Side-chain changes in a minibinder against a Peptostreptococcus phage protein

The target was a phage protein from Peptostreptococcus, possibly a single domain of it, with the sequence: MAKKNVEKKENEAVQERVEELYDKQDFIDNAKELGYERYIVVGALFDCDKDRLSKKELDNLVNKFLRK

Its site was largely helical, combining aromatic and aliphatic side chains with acidic residues on an adjoining loop. The starting design, a minibinder of 85 residues, was: SPQEEALAEALLSALERILPLVEDEEEARLAVRAVLSYVRRRRKRGRHLSRKELKEIRRKLADFFPDPSQQKVVRILVEAVEAAN

Structure prediction before any mutation:
Amino acid sequence: MAKKNVEKKENEAVQERVEELYDKQDFIDNAKELGYERYIVVGALFDCDKDRLSKKELDNLVNKFLRK
Amino acid sequence: SPQEEALAEALLSALERILPLVEDEEEARLAVRAVLSYVRRRRKRGRHLSRKELKEIRRKLADFFPDPSQQKVVRILVEAVEAAN
């Protein structure tokens, strides 16, 4: 997560905003801020070939990993 | 398939061996599940994992268990995959 995104724009309703991409390690290091235990994020990323992901992509992988 | 069942049994046996070594049982169970899913997706019918793929599994397991004191946990899990390969 980039902390500066909080203060970038005062009106964040623009739909054309490009989803930010983060490295796998960034997600792992910041898992609890995202609402996940660290090992959940590591597990979700275990079989992911992409080096950089959006938050939405991570959430989808976590849901897929935990489905059971 | 018999090969998938052998892998699952090897990893479940390994899980029993690592449970006393970990602080979080859920983490250990999820690591086994992640490895099992990874191997199943990489191993085509009847094909064995390559040496590079086995090294990659070890690297990814070190992300689960990054503390040097947990190297035995990683070793046990990798050995289970190798034995079932």
């Amino acid at each position: 997560m980039a902390k500066k995104n909080v203060e970038k724009k005062e009106n964040e309703a623009v739909q054309e905003r490009v989803e930010e991409l983060y490295d796998k390690q960034d997600f792992i290091d910041n898992a609890k801020e995202l609402g996940y235990e660290r090992y959940i994020v590591v597990g979700a990323l275990f079989d992911c070939d992409k080096d950089r992901l959006s938050k939405k992509e991570l959430d989808n992988l976590v849901n897929k990993f935990l489905r059971k | 398939s018999p090969q998938e069942e052998a892998l699952a049994e090897a990893l479940l046996s390994a899980l029993e061996r690592i449970l006393p070594l970990v602080e979080d049982e859920e983490e250990a169970r999820l690591a086994v599940r992640a490895v099992l899913s990874y191997v199943r997706r990489r191993r085509k019918r009847g094909r064995h994992l390559s040496r590079k793929e086995l090294k990659e599994i070890r690297r990814k397991l070190a992300d689960f268990f990054p503390d040097p004191s947990q190297q035995k946990v990683v070793r046990i899990l990798v050995e289970a995959v190798e034995a079932a390969n």

The binder's second helix lay along the target's Tyr39, Phe46 and Phe65 and reached its loop aspartates, Asp47 and Asp49, while the third helix approached Phe46 from another side. Each variant was compared with the baseline, the best design up to that point. All structures and outcomes here were computed, and no affinity was measured.

The variant E26G+R41T was far less likely to bind, by the model. Binder Glu26 had hydrogen-bonded to and rested against target Tyr39, and binder Arg41 had formed a salt bridge with target Asp47. Glycine, which also tends to destabilize helices, and uncharged threonine could not reproduce these interactions. No reliable complex emerged, and either change could have been responsible.

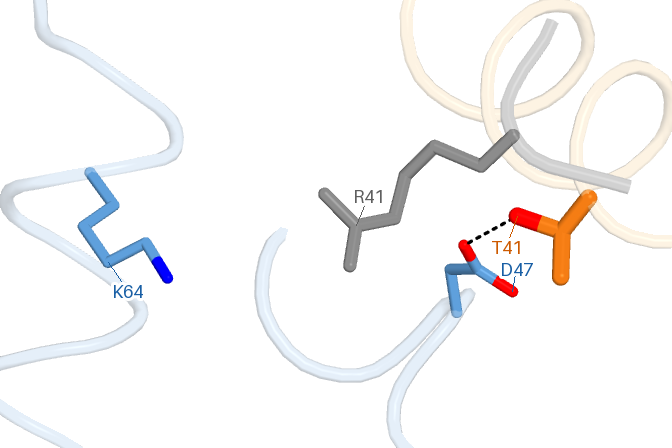
R41T near target Asp47 and Lys64, with the old side chain in gray, the new in orange and target residues in blue. Throughout, dashed lines are the polar contacts of just the one model drawn; some don't hold up in repeat predictions, and the text doesn't count them.

With R33K+S37L, predicted affinity rose, and this became the baseline. Binder Lys33 kept the arginine's hydrogen bond to the backbone of target Phe65 and leaned on that residue instead of Lys68. Leu37 also settled against Phe65, whereas the serine had only grazed target Asp47. Better burial of the aromatic ring plausibly explained the pair's gain.

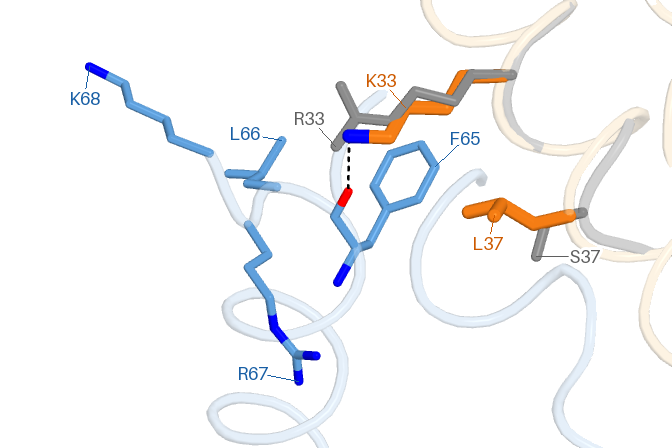
R33K+S37L beside target Phe65, Leu66, Arg67 and Lys68.

Y38K+K60E was far inferior by the score and gave no dependable pose. Binder Tyr38 had covered target Phe46 and Asp47, and binder Lys60 had lain against Phe46 and hydrogen-bonded to its backbone. Although glutamate would remove a like-charge pairing with target Lys24, both changes disturbed the surroundings of the same ring.

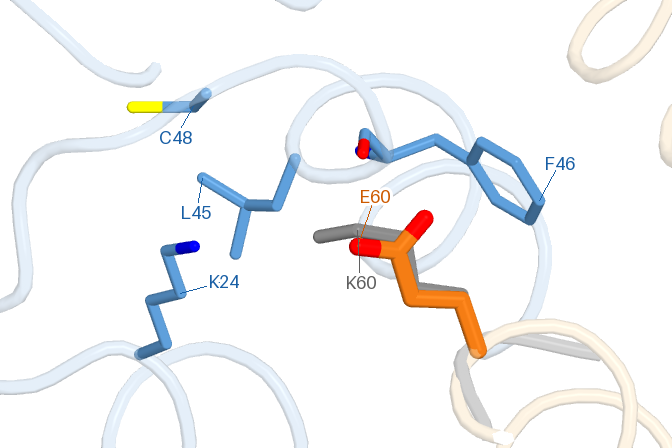
K60E laid onto the earlier design's pose, with target Lys24, Leu45, Phe46 and Cys48.

E26D+K60E was likewise computed to be strongly unfavorable, with no credible placement of the binder. Aspartate shortened the binder side chain that had reached target Tyr39, and glutamate could not donate lysine's hydrogen bond to the target backbone. The recurrence of K60E made it a suspect, though it was never tested alone.

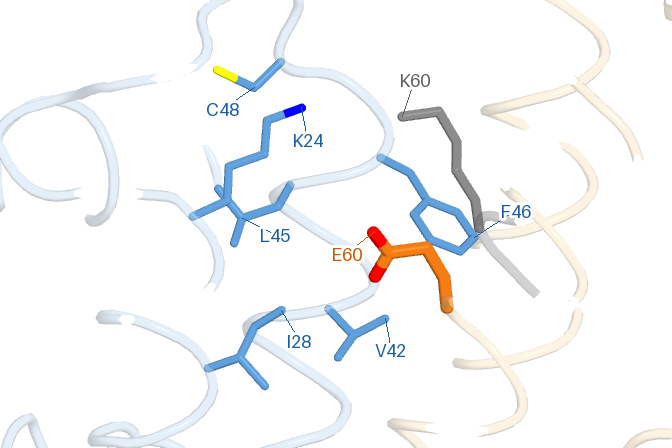
K60E among target Lys24, Ile28, Val42, Leu45, Phe46 and Cys48.

L37I+Y38F left predicted affinity about level, and the baseline stood. Binder Ile37 still met target Phe65 and also touched Asp47, while Phe38 kept target Phe46 but lost Asp47. Binder Asp24 gained a hydrogen bond to target Tyr39. With both aromatic residues of the target still covered, the tyrosine hydroxyl appeared dispensable.

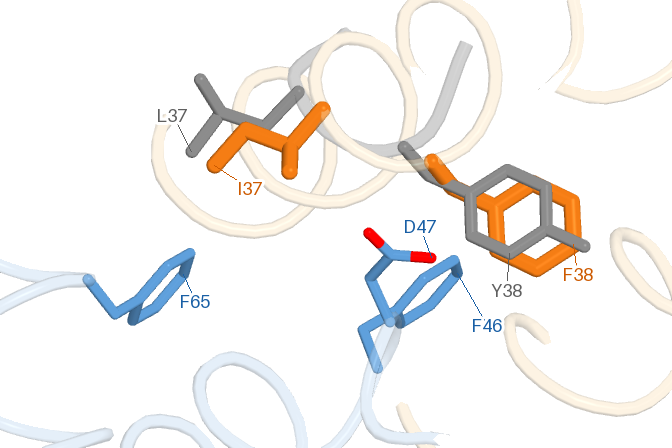
L37I+Y38F with target Phe46, Asp47 and Phe65.

The single change V35T made binding much less likely, by the model, which found no convincing complex. Binder Val35 had pressed against target Phe46. Threonine has nearly the same shape but replaces a methyl group with a hydroxyl, so the loss suggested that this spot could not accommodate a polar group.

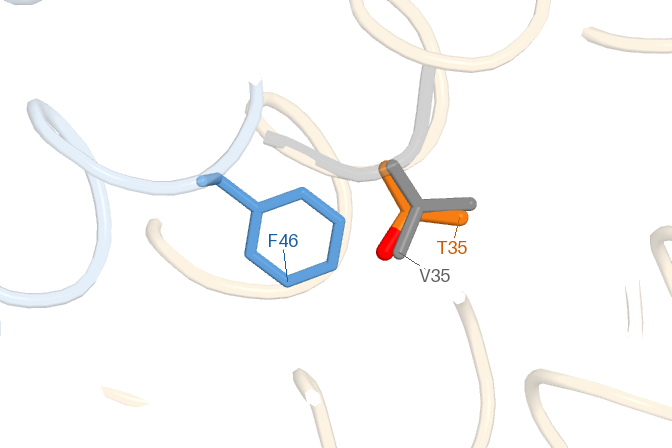
V35T laid onto the earlier design's pose, beside target Phe46.

Y38R proved superior by the score and was carried forward. Binder Arg38 retained the tyrosine's contacts with target Phe46 and Asp47, adding a hydrogen bond to the Phe46 backbone and a salt bridge with Asp47. Arginine seemed well suited to this boundary, where its aliphatic stem could cover the ring and its charged tip could meet the acidic loop.

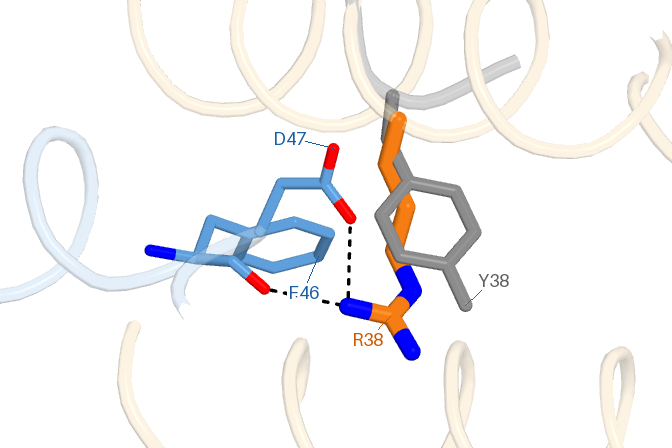
Y38R with target Phe46 and Asp47.

Predicted affinity fell sharply with E27D+L61Y, for which no trustworthy pose was obtained. Binder Glu27 had rested on target Tyr39, and binder Leu61 on target Phe46. The aspartate may have been too short, or the tyrosine too bulky for the space beside the ring.

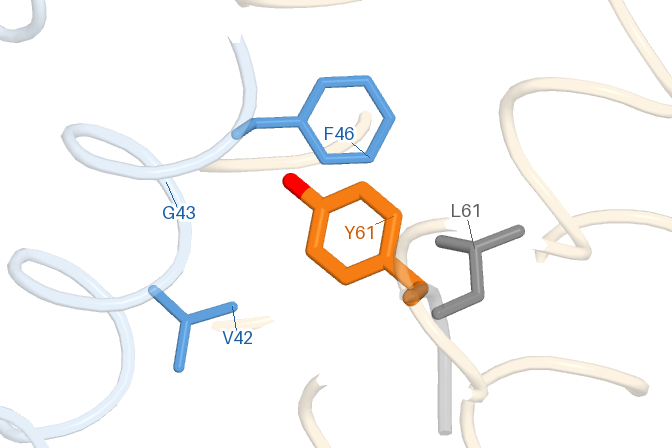
L61Y near target Val42, Gly43 and Phe46.

L12Q+L30M was computed to be favorable and became the baseline. Binder position 12, in the first helix, made no lasting contact with the target as either residue. Met30 kept the leucine's contacts with target Tyr39 and Phe65 and extended to Ile40. The flexible methionine may have filled this hydrophobic patch better, although an indirect effect of Gln12 could not be excluded.

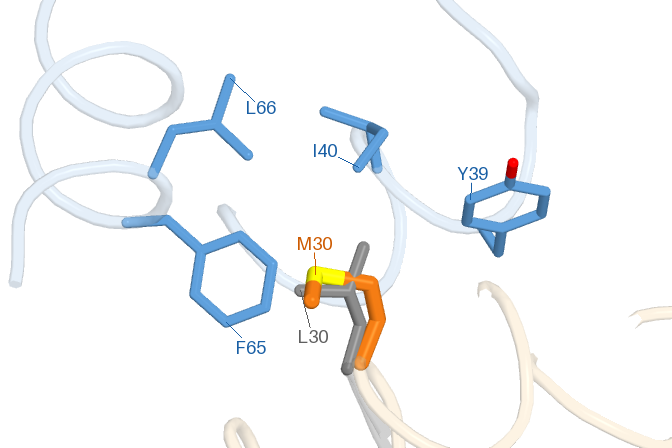
L30M among target Tyr39, Ile40, Phe65 and Leu66.

R41S was essentially neutral by the score and was not retained. Binder Ser41 exchanged the arginine's salt bridge and backbone hydrogen bond with target Asp47 for a hydrogen bond to the same residue. Binder Lys33 gained a hydrogen bond to the target's Leu66 backbone, and binder Leu37 reached target Lys68. With binder Arg38 already pairing with Asp47, the charge at 41 was perhaps redundant.

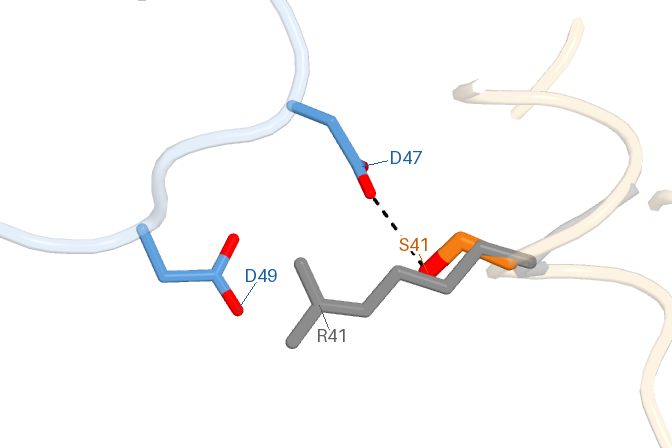
R41S beside target Asp47 and Asp49.

The model judged E27L+A34S far less likely to bind and could not place it with confidence. Leucine replaced the binder glutamate lying on target Tyr39, while serine replaced an alanine nestled against target Phe46 and Phe65. A hydroxyl between those rings could be costly to bury, but the leucine's share remained unknown.

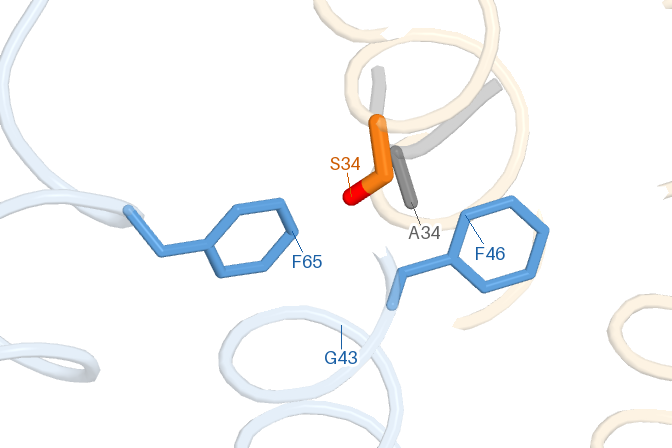
A34S laid onto the earlier design's pose, with target Gly43, Phe46 and Phe65.

D24L+E27A brought a large fall in predicted affinity. Binder Asp24, in a loop, had only brushed target Tyr39, whereas Glu27 had lain against it. Neither replacement maintained contact with the target. Alanine was presumably too short to cover the tyrosine, though the loop change may also have mattered.

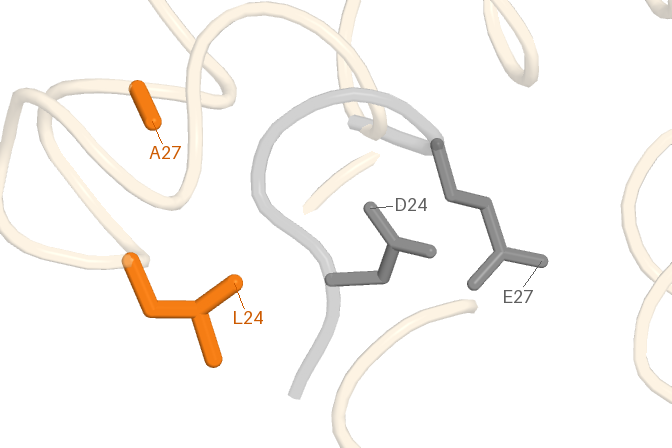
D24L+E27A with the old binder laid onto the new pose, and no target residue close enough to be drawn.

M30A+R38Y was inferior by the score. Binder Ala30 still touched target Tyr39 and Phe65 but no longer reached Ile40. Tyr38 gave up the arginine's salt bridge with target Asp47 and its hydrogen bond to the Phe46 backbone, though binder Lys60 regained a bond to that backbone. Undoing the favorable Y38R probably accounted for at least part of the decline.

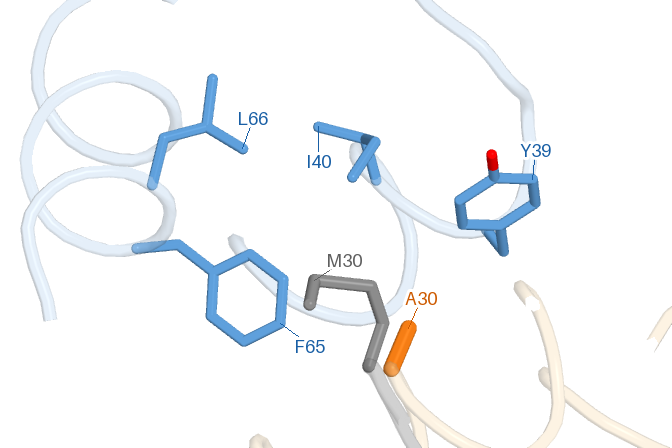
M30A among target Tyr39, Ile40, Phe65 and Leu66.

A34G+D63Q was computed to be highly unfavorable. Binder Gly34 only skimmed the target's Phe46 and Phe65, which alanine had met firmly. Gln63 lost the aspartate's contact with target Val42 and its backbone hydrogen bond to target Arg38. Binder Phe64 left target Tyr39 and Gly43, and binder Arg38 lost its bond to the target's Phe46 backbone. New salt bridges, from binder Glu27 to target Arg38 and binder Arg38 to target Asp49, did not compensate for what looked like a shifted interface.

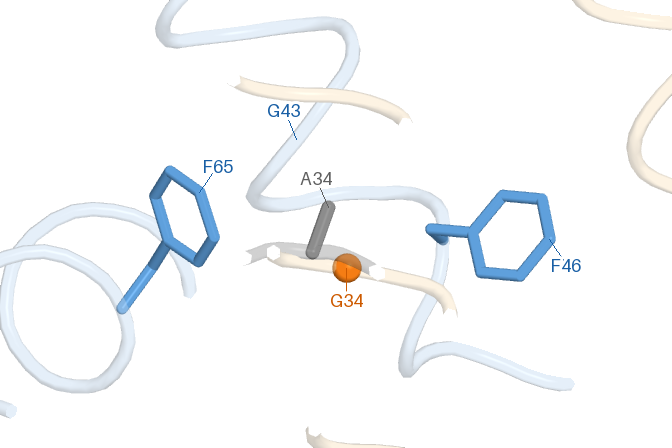
A34G with target Gly43, Phe46 and Phe65.

M30L+D63Q was about as likely to bind as the baseline, by the model, and did not replace it. Binder Leu30 contacted target Tyr39, Phe65 and Leu66, without reaching Ile40. This time Gln63 preserved the backbone hydrogen bond to target Arg38 and added a bond to target Gln25, while binder Asp24 bonded to target Tyr39. Tolerance of glutamine here pointed to A34G as the likelier cause of the preceding loss.

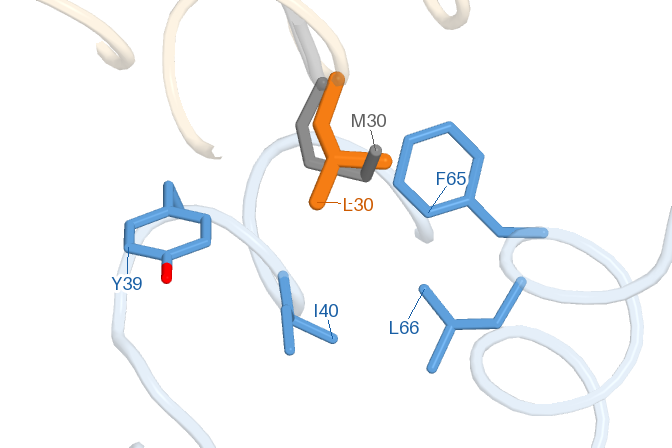
M30L among target Tyr39, Ile40, Phe65 and Leu66.

Predicted affinity scarcely moved with R41A+R42I, which was set aside. Both binder arginines lost their salt bridges to the target's acidic loop, Ala41 merely grazing Asp47 and Ile42 making no persistent contact. Binder Lys60 took over from binder Arg38 in bonding to the target's Phe46 backbone, and binder Lys33 and Leu37 reached target Leu66 and Lys68, respectively. These peripheral salt bridges apparently added little, or were readily compensated.

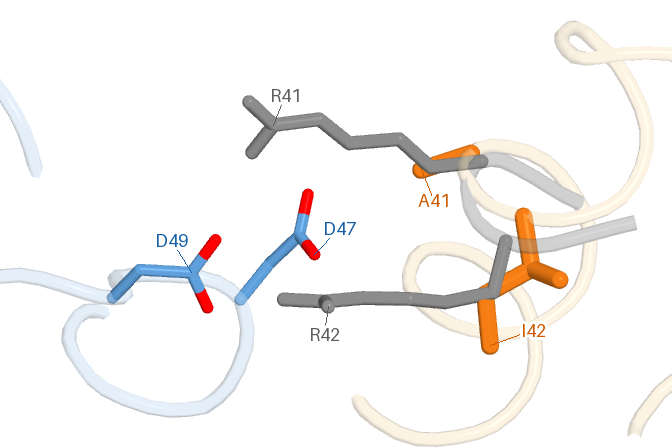
R41A+R42I beside target Asp47 and Asp49.

E27M+R42H was also computed to be neutral, leaving the baseline in place. Binder Met27 lay on target Tyr39 as glutamate had, suggesting that a long, unbranched side chain mattered more than charge. His42 lost the salt bridges with target Asp47 and Asp49, and binder Lys33 and Leu37 again picked up target Leu66 and Lys68.

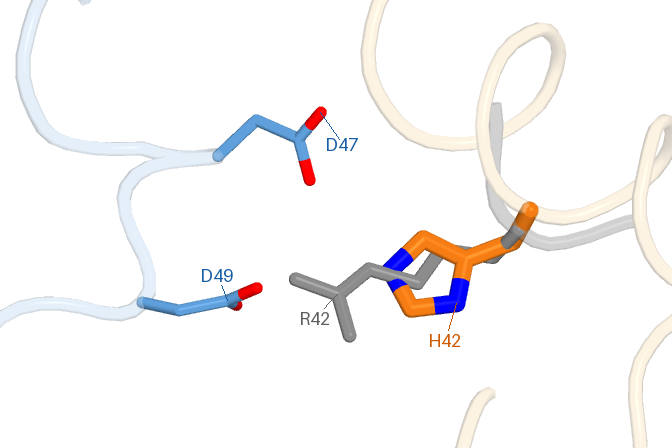
R42H beside target Asp47 and Asp49.

D24Q+A34N was markedly inferior by the score and yielded no reliable pose. Binder Asp24 had been marginal to target Tyr39, whereas asparagine put a larger, polar group where binder Ala34 had fitted against target Phe46 and Phe65. The latter seemed the likelier cause, as every variant altering position 34 had fared badly, although always with a second change.

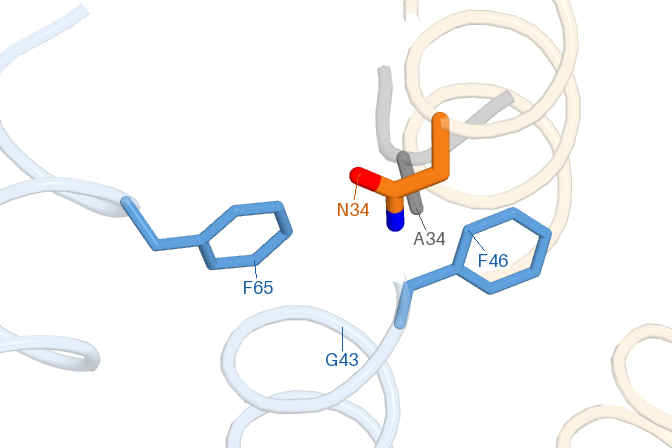
A34N with target Gly43, Phe46 and Phe65.

With R42Y+D63E, predicted affinity fell steeply. Binder Tyr42 made no sustained contact with the target, and Glu63 lost both target Val42 and the backbone hydrogen bond to target Arg38. Binder Arg38 gained a salt bridge with target Asp49, and the contacts of binder Lys33 and Leu37 with target Leu66 and Lys68 reappeared. Since other replacements of Arg42 had been tolerated, suspicion fell on Glu63, but the contacts did not fully explain so large a loss.

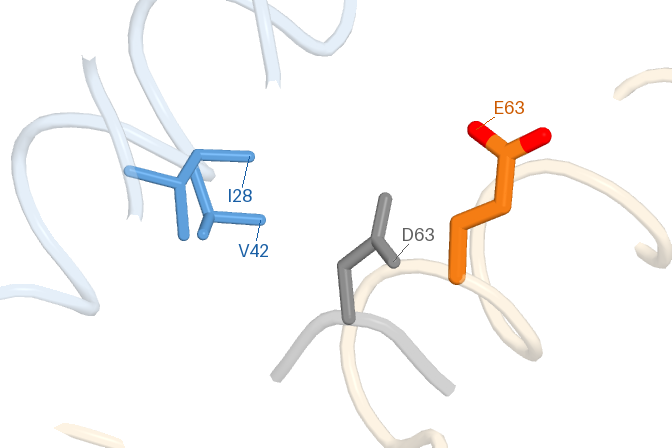
D63E near target Ile28 and Val42.

The best design overall carried L12Q+L30M+R33K+S37L+Y38R and was far superior to the start by the score, with a confidently predicted interface. Its sequence was: SPQEEALAEALQSALERILPLVEDEEEARMAVKAVLLRVRRRRKRGRHLSRKELKEIRRKLADFFPDPSQQKVVRILVEAVEAAN

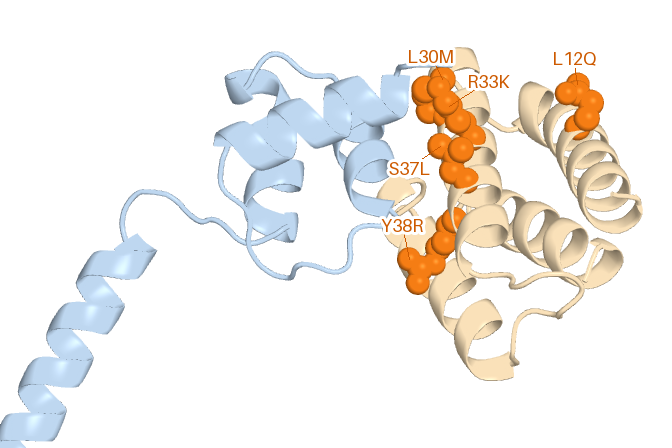
The final complex, with the target in pale blue, the binder in pale orange and side chains differing from the start as orange spheres.

Taken together, the predictions favored close, nonpolar coverage of the target's Tyr39, Phe46 and Phe65. On the binder, this meant alanine at 34, valine at 35, methionine or leucine at 30, and leucine or isoleucine at 37, with Lys33 bonding to the target backbone at Phe65. Leu61 and the unvaried Phe64 completed the cover of target Phe46. Arginine was preferred to tyrosine at binder position 38, where it joined that ring to target Asp47; with it present, the charges at 41 and 42 appeared optional. Beside target Tyr39, the predictions favored keeping binder Glu26 and a long side chain, glutamate or methionine, at 27. Aspartate or glutamine could serve at binder position 63, provided its backbone bond to target Arg38 survived.

The clearest change to avoid was polar threonine at binder position 35. Less certainly, because they occurred only in pairs, the predictions disfavored glycine or polar residues at 34, shortening at 26 or 27, leucine at 27, tyrosine at 61, and glutamate at 60 or 63.